Q: The target is nucleoside 2-deoxyribosyltransferase from Candidatus Saccharibacteria.

Target sequence: MNMVVRSSRPRAVRAVLCGSYRRDIDGLRRAYDELAVTGCQVLSPRRVDFMDGEFVVDAAEVGLSPREIENWHLRAIEQSDFILLHAPKGYVGISAAMEIGYALALKKPIFSRIAPVDIMLRELVYVVPSVYDALCILGFRS

Starting minibinder: GLTREQRIALNLMRIFLDALEEMMDSFEANVDGMSEGEKQSELDKMEDQQSFIAYLLNAHEKGIGNNPRYQAHAARFEALQDRYDAILEALQ

Modelled complex:
């Protein structure tokens, strides 16, 4: 088989980073940086939101309610090509679990470096060694 | 045997094809109520999805092109591209 299908409309790969920031903020920052270094556009969270959990909440309270922040994040998931789940020690909080469900309903693949400890959530994500490996699987790296 | 990465890719092919088909179903169900700008925006999304499916299929053709699931996905993609062409023709 030597079929090659080409597209005339290449664009940056769009990612959303989901997961608990309060349990391992340094790990979350490293995941964000990994997405950025590989050339992904990170639709949510924004880089400026990486102070700490309280600052992110406090910054949102200046202009947005927690509901508005979550709605903005869910819209980013709608526009994304894939989700990277930050699951430190396998932990997935209630908000992240709801976002996983939302992403699955929208047919968005979910990659994680660490398998969730929850058996059911484990079946819903693709565990990969790195963002680079996820991009290879998707066809955007060789 | 398929590698783990190849099994993931085959699952993603199905998922992306399902998403494209859902976009087409939704477009056809709603097109009479869309503005010209809304129509073009939805067509752009469908073309973008086709591009992603094409990249995914091309990336794995050399490794799993003889796999029956891959071949079924490729054939399904061709059928959905034909359906897209019919959607465009119907808008003329």
């Amino acid at each position: 088989m030597n079929m090659v299908v080409r597209s005339s409309r290449p664009r940056a790969v769009r990612a959303v980073l989901c997961g608990s920031y309060r349990r391992d903020i340094d790990g979350l920052r490293r995941a964000y940086d990994e997405l950025a270094v590989t050339g992904c556009q990170v639709l949510s969270p924004r880089r400026v939101d990486f102070m700490d959990g309280e600052f992110v909440v406090d910054a949102a309270e200046v202009g947005l309610s927690p509901r508005e922040i979550e709605n903005w994040h869910l819209r980013a998931i709608e526009q994304s090509d894939f989700i990277l789940l930050h699951a430190p020690k396998g932990y997935v909080g209630i908000s992240a679990a709801m976002e996983i469900g939302y992403a699955l309903a929208l047919k968005k693949p979910i990659f994680s470096r660490i398998a969730p400890v929850d058996i059911m959530l484990r079946e819903l994500v693709y565990v990969v060694p790195s963002v680079y490996d996820a991009l290879c699987i998707l066809g955007f790296r060789s | 045997g398929l590698t783990r990465e190849q099994r993931i890719a085959l699952n993603l092919m199905r998922i992306f094809l399902d998403a494209l088909e859902e976009m087409m179903d939704s477009f056809e169900a709603n097109v009479d109520g869309m503005s010209e700008g809304e129509k073009q925006s939805e067509l752009d999304k469908m073309e973008d999805q086709q591009s992603f499916i094409a990249y995914l299929l091309n990336a794995h053709e050399k490794g799993i092109g003889n796999n029956p699931r891959y071949q079924a996905h490729a054939a399904r993609f061709e059928a959905l591209q034909d359906r897209y062409d019919a959607i465009l023709e119907a808008l003329q």

A: All structures and binding effects discussed here are computed, not measured.

Q: What does L12N/F16D/D44F/E47K do to the binder?

A: In helix 1, L12 and F16 share the target's P109 and L138, and L12 also reaches Y126; D44 and E47 in helix 2 have no steady partner. The mutant is predicted to bind far more weakly than the start, with no reliable pose. Putting polar groups against a hydrophobic patch is a likely cause, though the four edits cannot be separated.

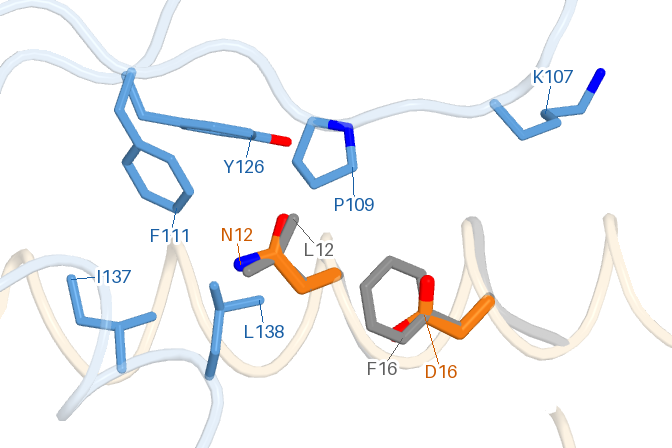
L12N/F16D is overlaid on the starting pose, with old side chains gray, new ones orange and target residues, including P109, Y126 and L138, blue. These views use one predicted model apiece and draw its polar contacts as dashes; the description keeps to bonds found in a majority of the models.

Q: What about I8M/E47Y?

A: I8 in helix 1 rests against the target's Y126 and I137, while E47 makes no lasting contact. Computed binding drops sharply, and the binder's placement becomes uncertain. Flexible methionine may fit worse than branched isoleucine, but E47Y could also contribute.

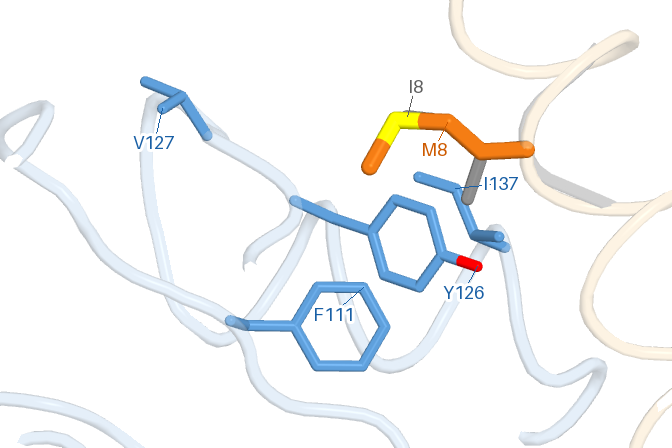
I8M is overlaid on the starting pose beside target Y126 and I137.

Q: And D48W/F52V/A54M/N58I, all in helix 2?

A: D48 forms a salt bridge with target R11, and F52 touches target R11, D81 and F140. A54 meets target V5, and N58 grazes target M3, V5 and R6. This mutant comes out far behind in the prediction, without a dependable pose. Losing the charge pair while reshaping the nearby packing may be too disruptive.

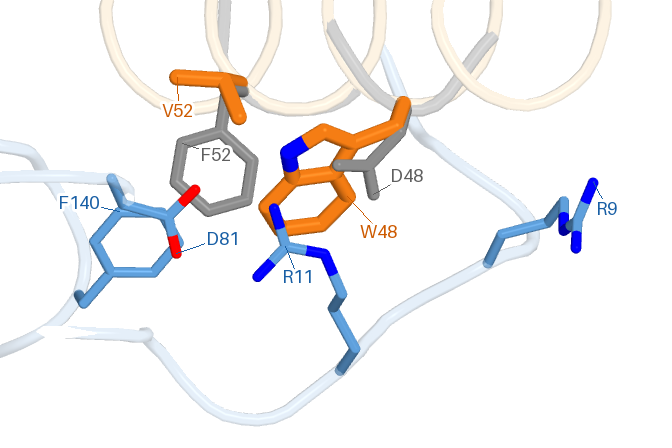
D48W/F52V is overlaid on the starting pose near target R11, D81 and F140.

Q: How does E22D/N58K fare?

A: E22 in helix 1 pairs with the target's K107, and N58 lies at the edge of target M3, V5 and R6. The predicted effect is strongly negative, and no clear pose emerges. Aspartate may be too short for the salt bridge, or the new lysine may repel R6.

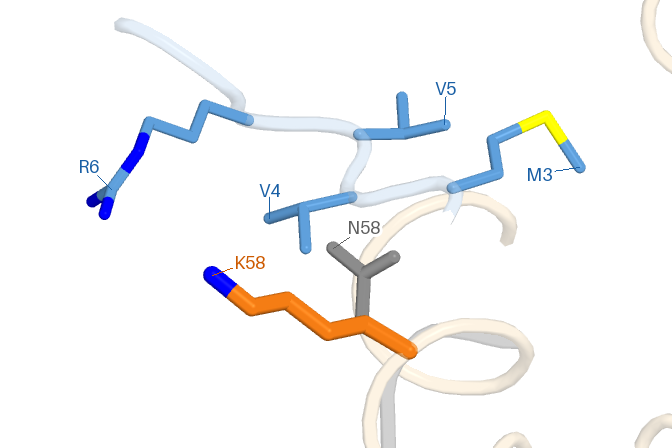
N58K is overlaid on the starting pose beside target M3, V5 and R6.

Q: What happens with D18E/E22K?

A: Both helix 1 residues contact target K107, D18 by packing and E22 through its salt bridge. Computed binding falls a long way, so the start remains the current lead. There is no trustworthy pose to inspect, but reversing the charge at 22 plausibly turns attraction into repulsion.

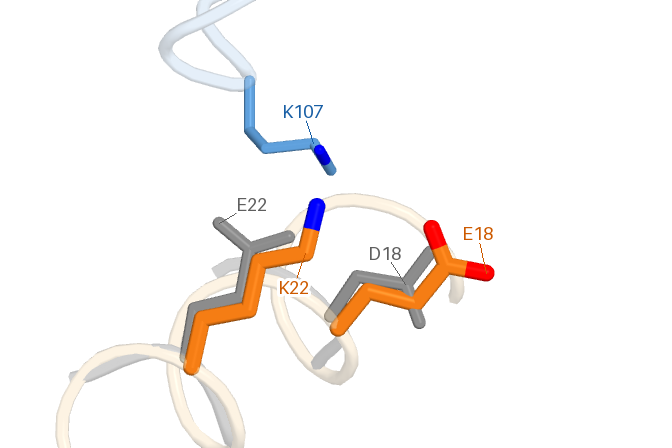
D18E/E22K is overlaid on the starting pose next to target K107.

Q: And F52Q on its own?

A: The F52 ring lies against the target's R11, D81 and F140. The mutant is predicted to bind more tightly and becomes the current lead. Q52 hydrogen-bonds to target D81, although the binder's D18 loses touch with target K107. A smaller side chain may sit more comfortably at this partly charged spot.

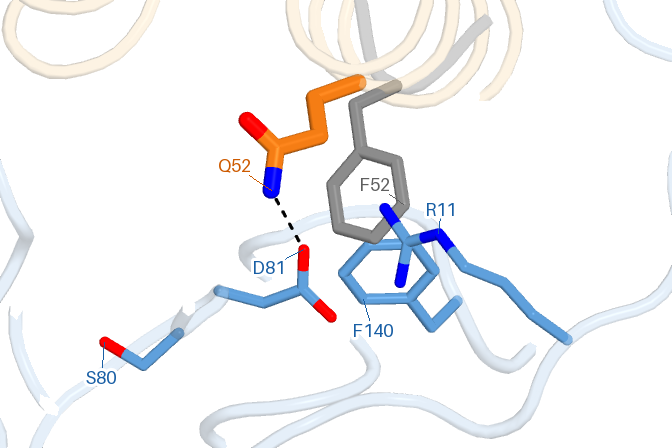
F52Q is shown with target R11, D81 and F140.

Q: What does Q52M do?

A: It replaces the amide that bonds to target D81. The mutant finishes far behind the current lead in the prediction, with no settled pose. Losing that bond may matter if methionine offers no useful packing in return, but the contacts do not explain so large a drop.

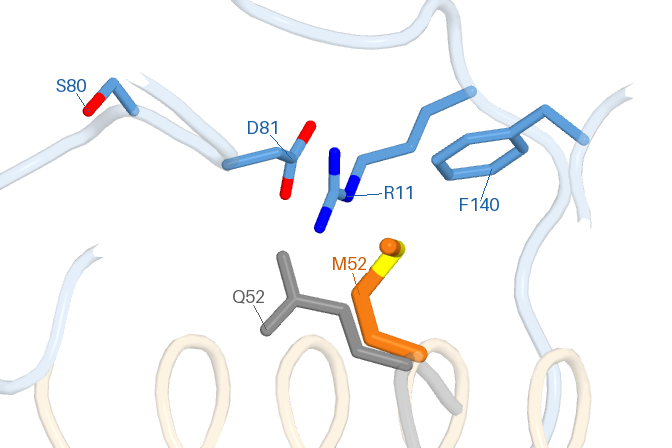
Q52M is shown with target R11, D81 and F140.

Q: How about L12I/F16D?

A: In the current lead, L12 touches target P109 and Y126, and F16 covers target P109 and L138. Predicted binding is much weaker, and the pose is unresolved. The likelier cause is F16D, which trades an aromatic ring for a charge on a nonpolar surface.

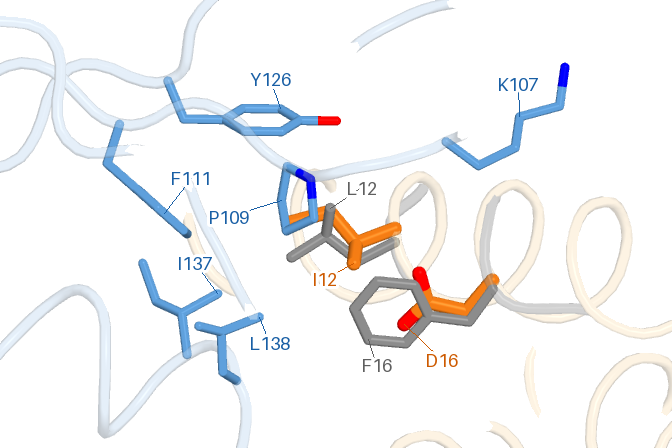
L12I/F16D is overlaid on the current lead's pose near target P109, Y126 and L138.

Q: And L12I/Q52L?

A: L12 again starts against target P109 and Y126, with Q52 bonded to target D81. Computed binding goes up, and both edits pass into the current lead. I12 keeps its neighbors and adds target F111 and L138, L52 lies against target D81 and F140, and D18 regains target K107.

Isoleucine's branching may suit the hydrophobic patch, though neither edit is tested alone. Evidently this combination can do without a hydrogen bond at 52.

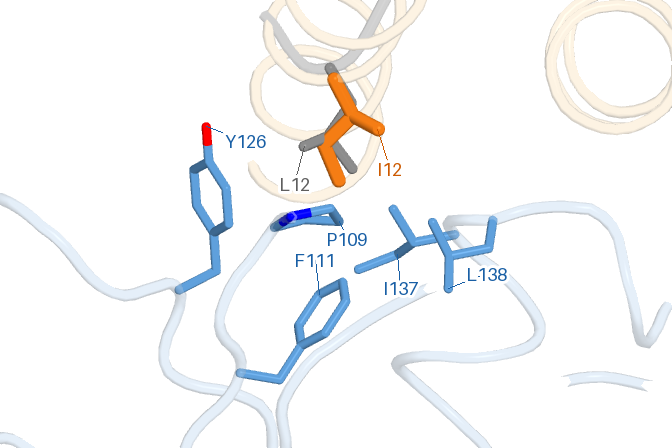
L12I is shown among target P109, F111, Y126 and L138.

Q: What comes of A9F/L56F?

A: A9 in helix 1 just brushes target I137, and L56 in helix 2 sits on target L138. The predicted effect is large and negative. F9 still only brushes I137 and F56 stays on L138, but the binder shifts and L52 loses target D81. The added bulk probably pushes the helices out of position.

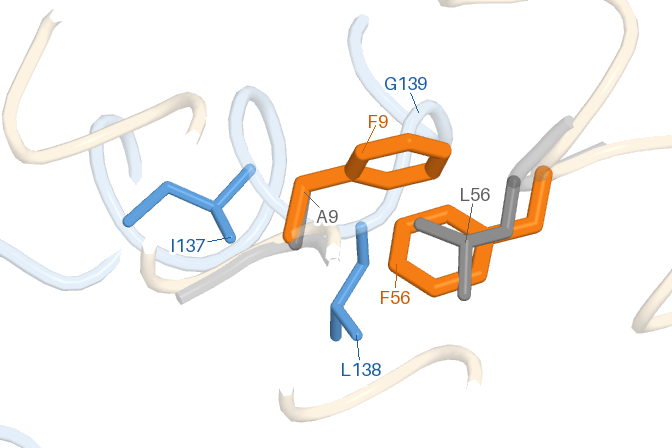
A9F/L56F is shown beside target I137, L138 and G139.

Q: What about F16D alone?

A: F16 covers the target's P109 and L138. This mutant is predicted to bind far more weakly and has no convincing pose. Burying a carboxylate there is probably costly, and this edit could be enough to account for both earlier mutants that contain it.

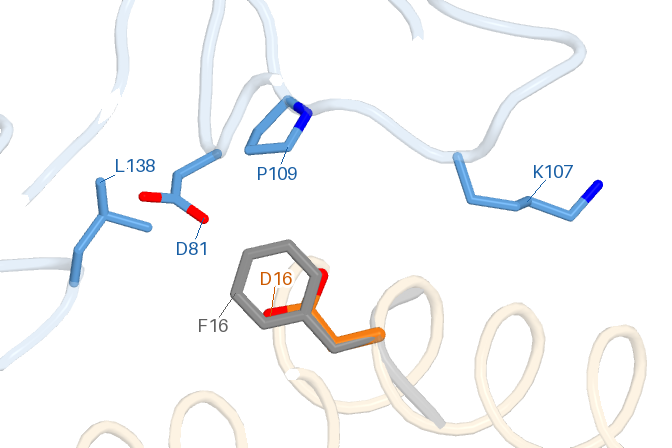
F16D is overlaid on the current lead's pose near target P109 and L138.

Q: How does Y55W compare?

A: In the current lead, Y55 in helix 2 touches the target's S7, R11 and F140 and hydrogen-bonds to the backbone of its R9. Computed binding is about unchanged, so the edit is not kept. W55 lies against target P10 and F140, and that packing may offset the lost bond.

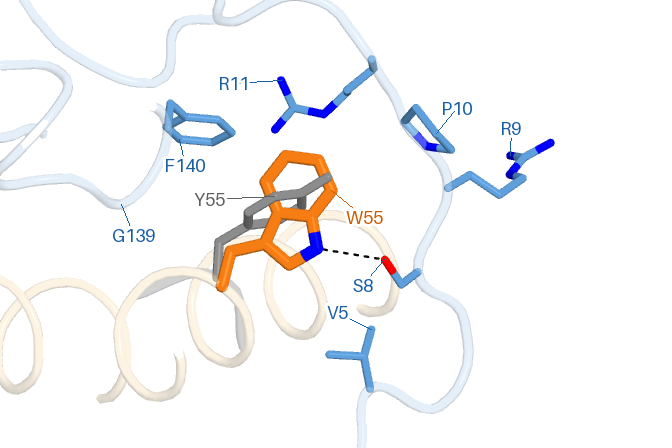
Y55W is shown with target R9, P10, R11 and F140.

Q: And Y55I?

A: The same tyrosine goes, along with its bond to the target's R9 backbone. The mutant comes out ahead in the prediction and is now the current lead. I55 contacts target R11, G139 and F140, and L52 also reaches R11. A compact hydrophobic side chain may let helix 2 settle better than either aromatic does.

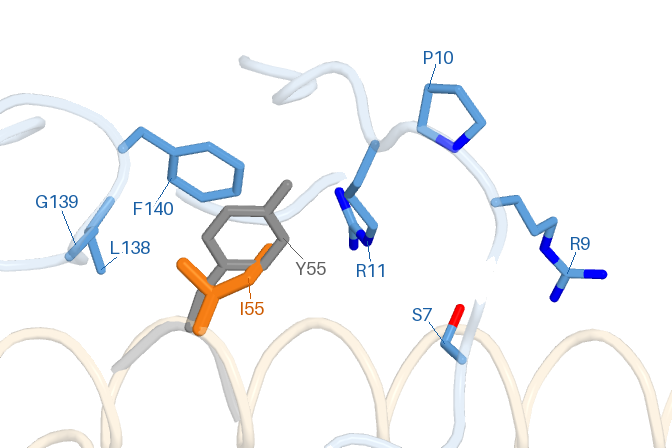
Y55I is shown with target R11, G139 and F140.

Q: What does E5W/I15D/S51W/Q81F do?

A: In helix 1, E5 touches target I137 and I15 touches target K107. S51 in helix 2 skims target S7 and R11, while the binder's Q81 in helix 3 meets target R6 through packing and a backbone hydrogen bond. The predicted effect is positive, and all four edits join the current lead.

W5 spans target D133 and I137, D15 stays against K107, W51 reaches target V5, R11 and F140, and F81 adds target V4. The binder's Q50 and Y84 now engage target R6, and N58 meets target M3. In exchange, E22 loses its salt bridge, and L52 and I55 leave R11. Broader aromatic packing probably outweighs those losses, but no single edit can take the credit.

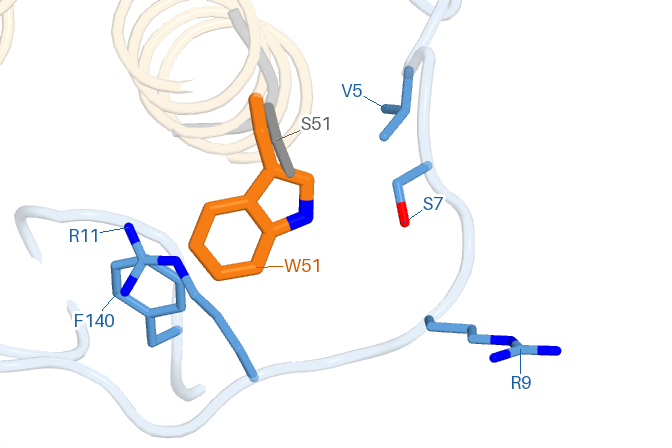
S51W is shown among target V5, R11 and F140.

Q: How about A9M/D85S?

A: A9 hardly reaches target I137, and D85 in helix 3 forms a salt bridge with target R6. The prediction is roughly level, and the current lead stays. M9 and H60 pack against I137, and H60 bonds to the backbone of target C136. Meanwhile S85 has no steady partner, and Q50, F81 and Y84 lose interactions with R6, so gains and losses may cancel.

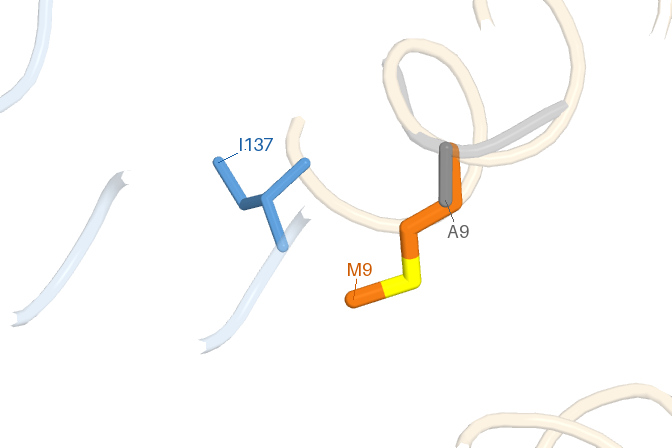
A9M is shown next to target I137.

Q: And N11S/F81S?

A: N11 in helix 1 grazes target Y126, while F81 rests on target V4 and R6 and makes a backbone hydrogen bond to R6. Computed binding hardly moves, and neither edit is kept. The serines make only glancing contact, S11 with Y126 and S81 with R6, which suggests that the ring at 81 is dispensable.

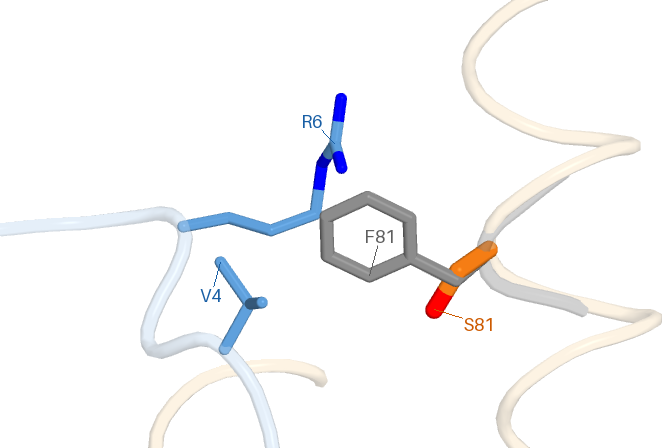
F81S is shown beside target V4 and R6.

Q: What happens with I12V?

A: I12 nestles among the target's P109, F111, Y126 and L138. The mutant is predicted to bind about as tightly, so isoleucine stays. V12 retains only P109 and Y126, which may be the contacts that matter most here.

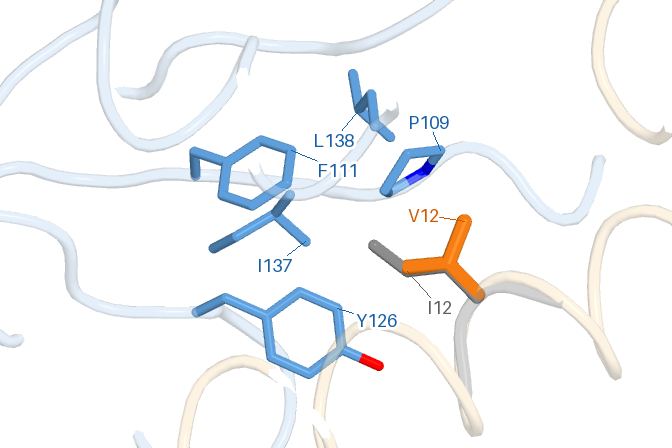
I12V is shown among target P109, F111, Y126 and L138.

Q: Which design ranks highest overall?

A: The one carrying E5W/L12I/I15D/S51W/F52L/Y55I/Q81F. It is predicted to bind far more tightly than the start, with a confidently modelled interface.

Its sequence: GLTRWQRIALNIMRDFLDALEEMMDSFEANVDGMSEGEKQSELDKMEDQQWLIAILLNAHEKGIGNNPRYQAHAARFEALFDRYDAILEALQ

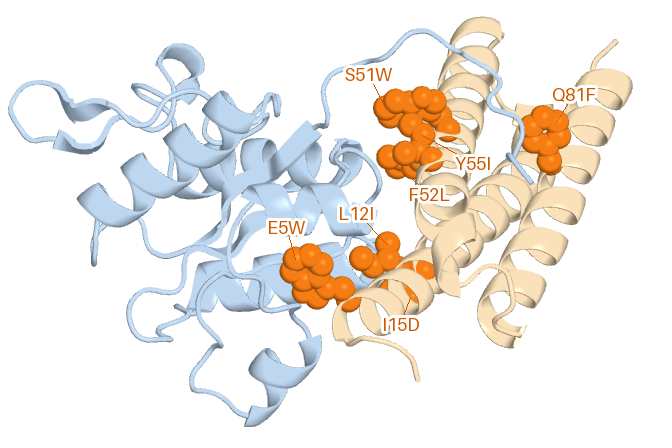
The whole complex is shown with the target pale blue, the binder pale orange and side chains that differ from the start as orange spheres.

Q: What does this target want from a binder?

A: The predictions favor a hydrophobic face on helix 1, with I8, isoleucine or valine at 12, and F16 covering the target's P109, Y126, I137 and L138. On helix 2, they favor compact side chains at 52, 55 and 56, against target D81 and L138 to F140. Isoleucine outranks tyrosine and tryptophan at 55, and glutamine or leucine can serve at 52. Tryptophans at 5 and 51 extend the packing, though their support comes only from a combined mutant.

Around that core, the top design places acidic residues by the target's basic ones: D48 with R11 and R14, D15 and D18 near K107, and D85 with R6. The helix 3 contacts appear more forgiving than the core.

The predictions most clearly disfavor aspartate at 16 and methionine at 52. Combined mutants also argue against phenylalanines at 9 and 56 together, and against a positive charge facing target K107.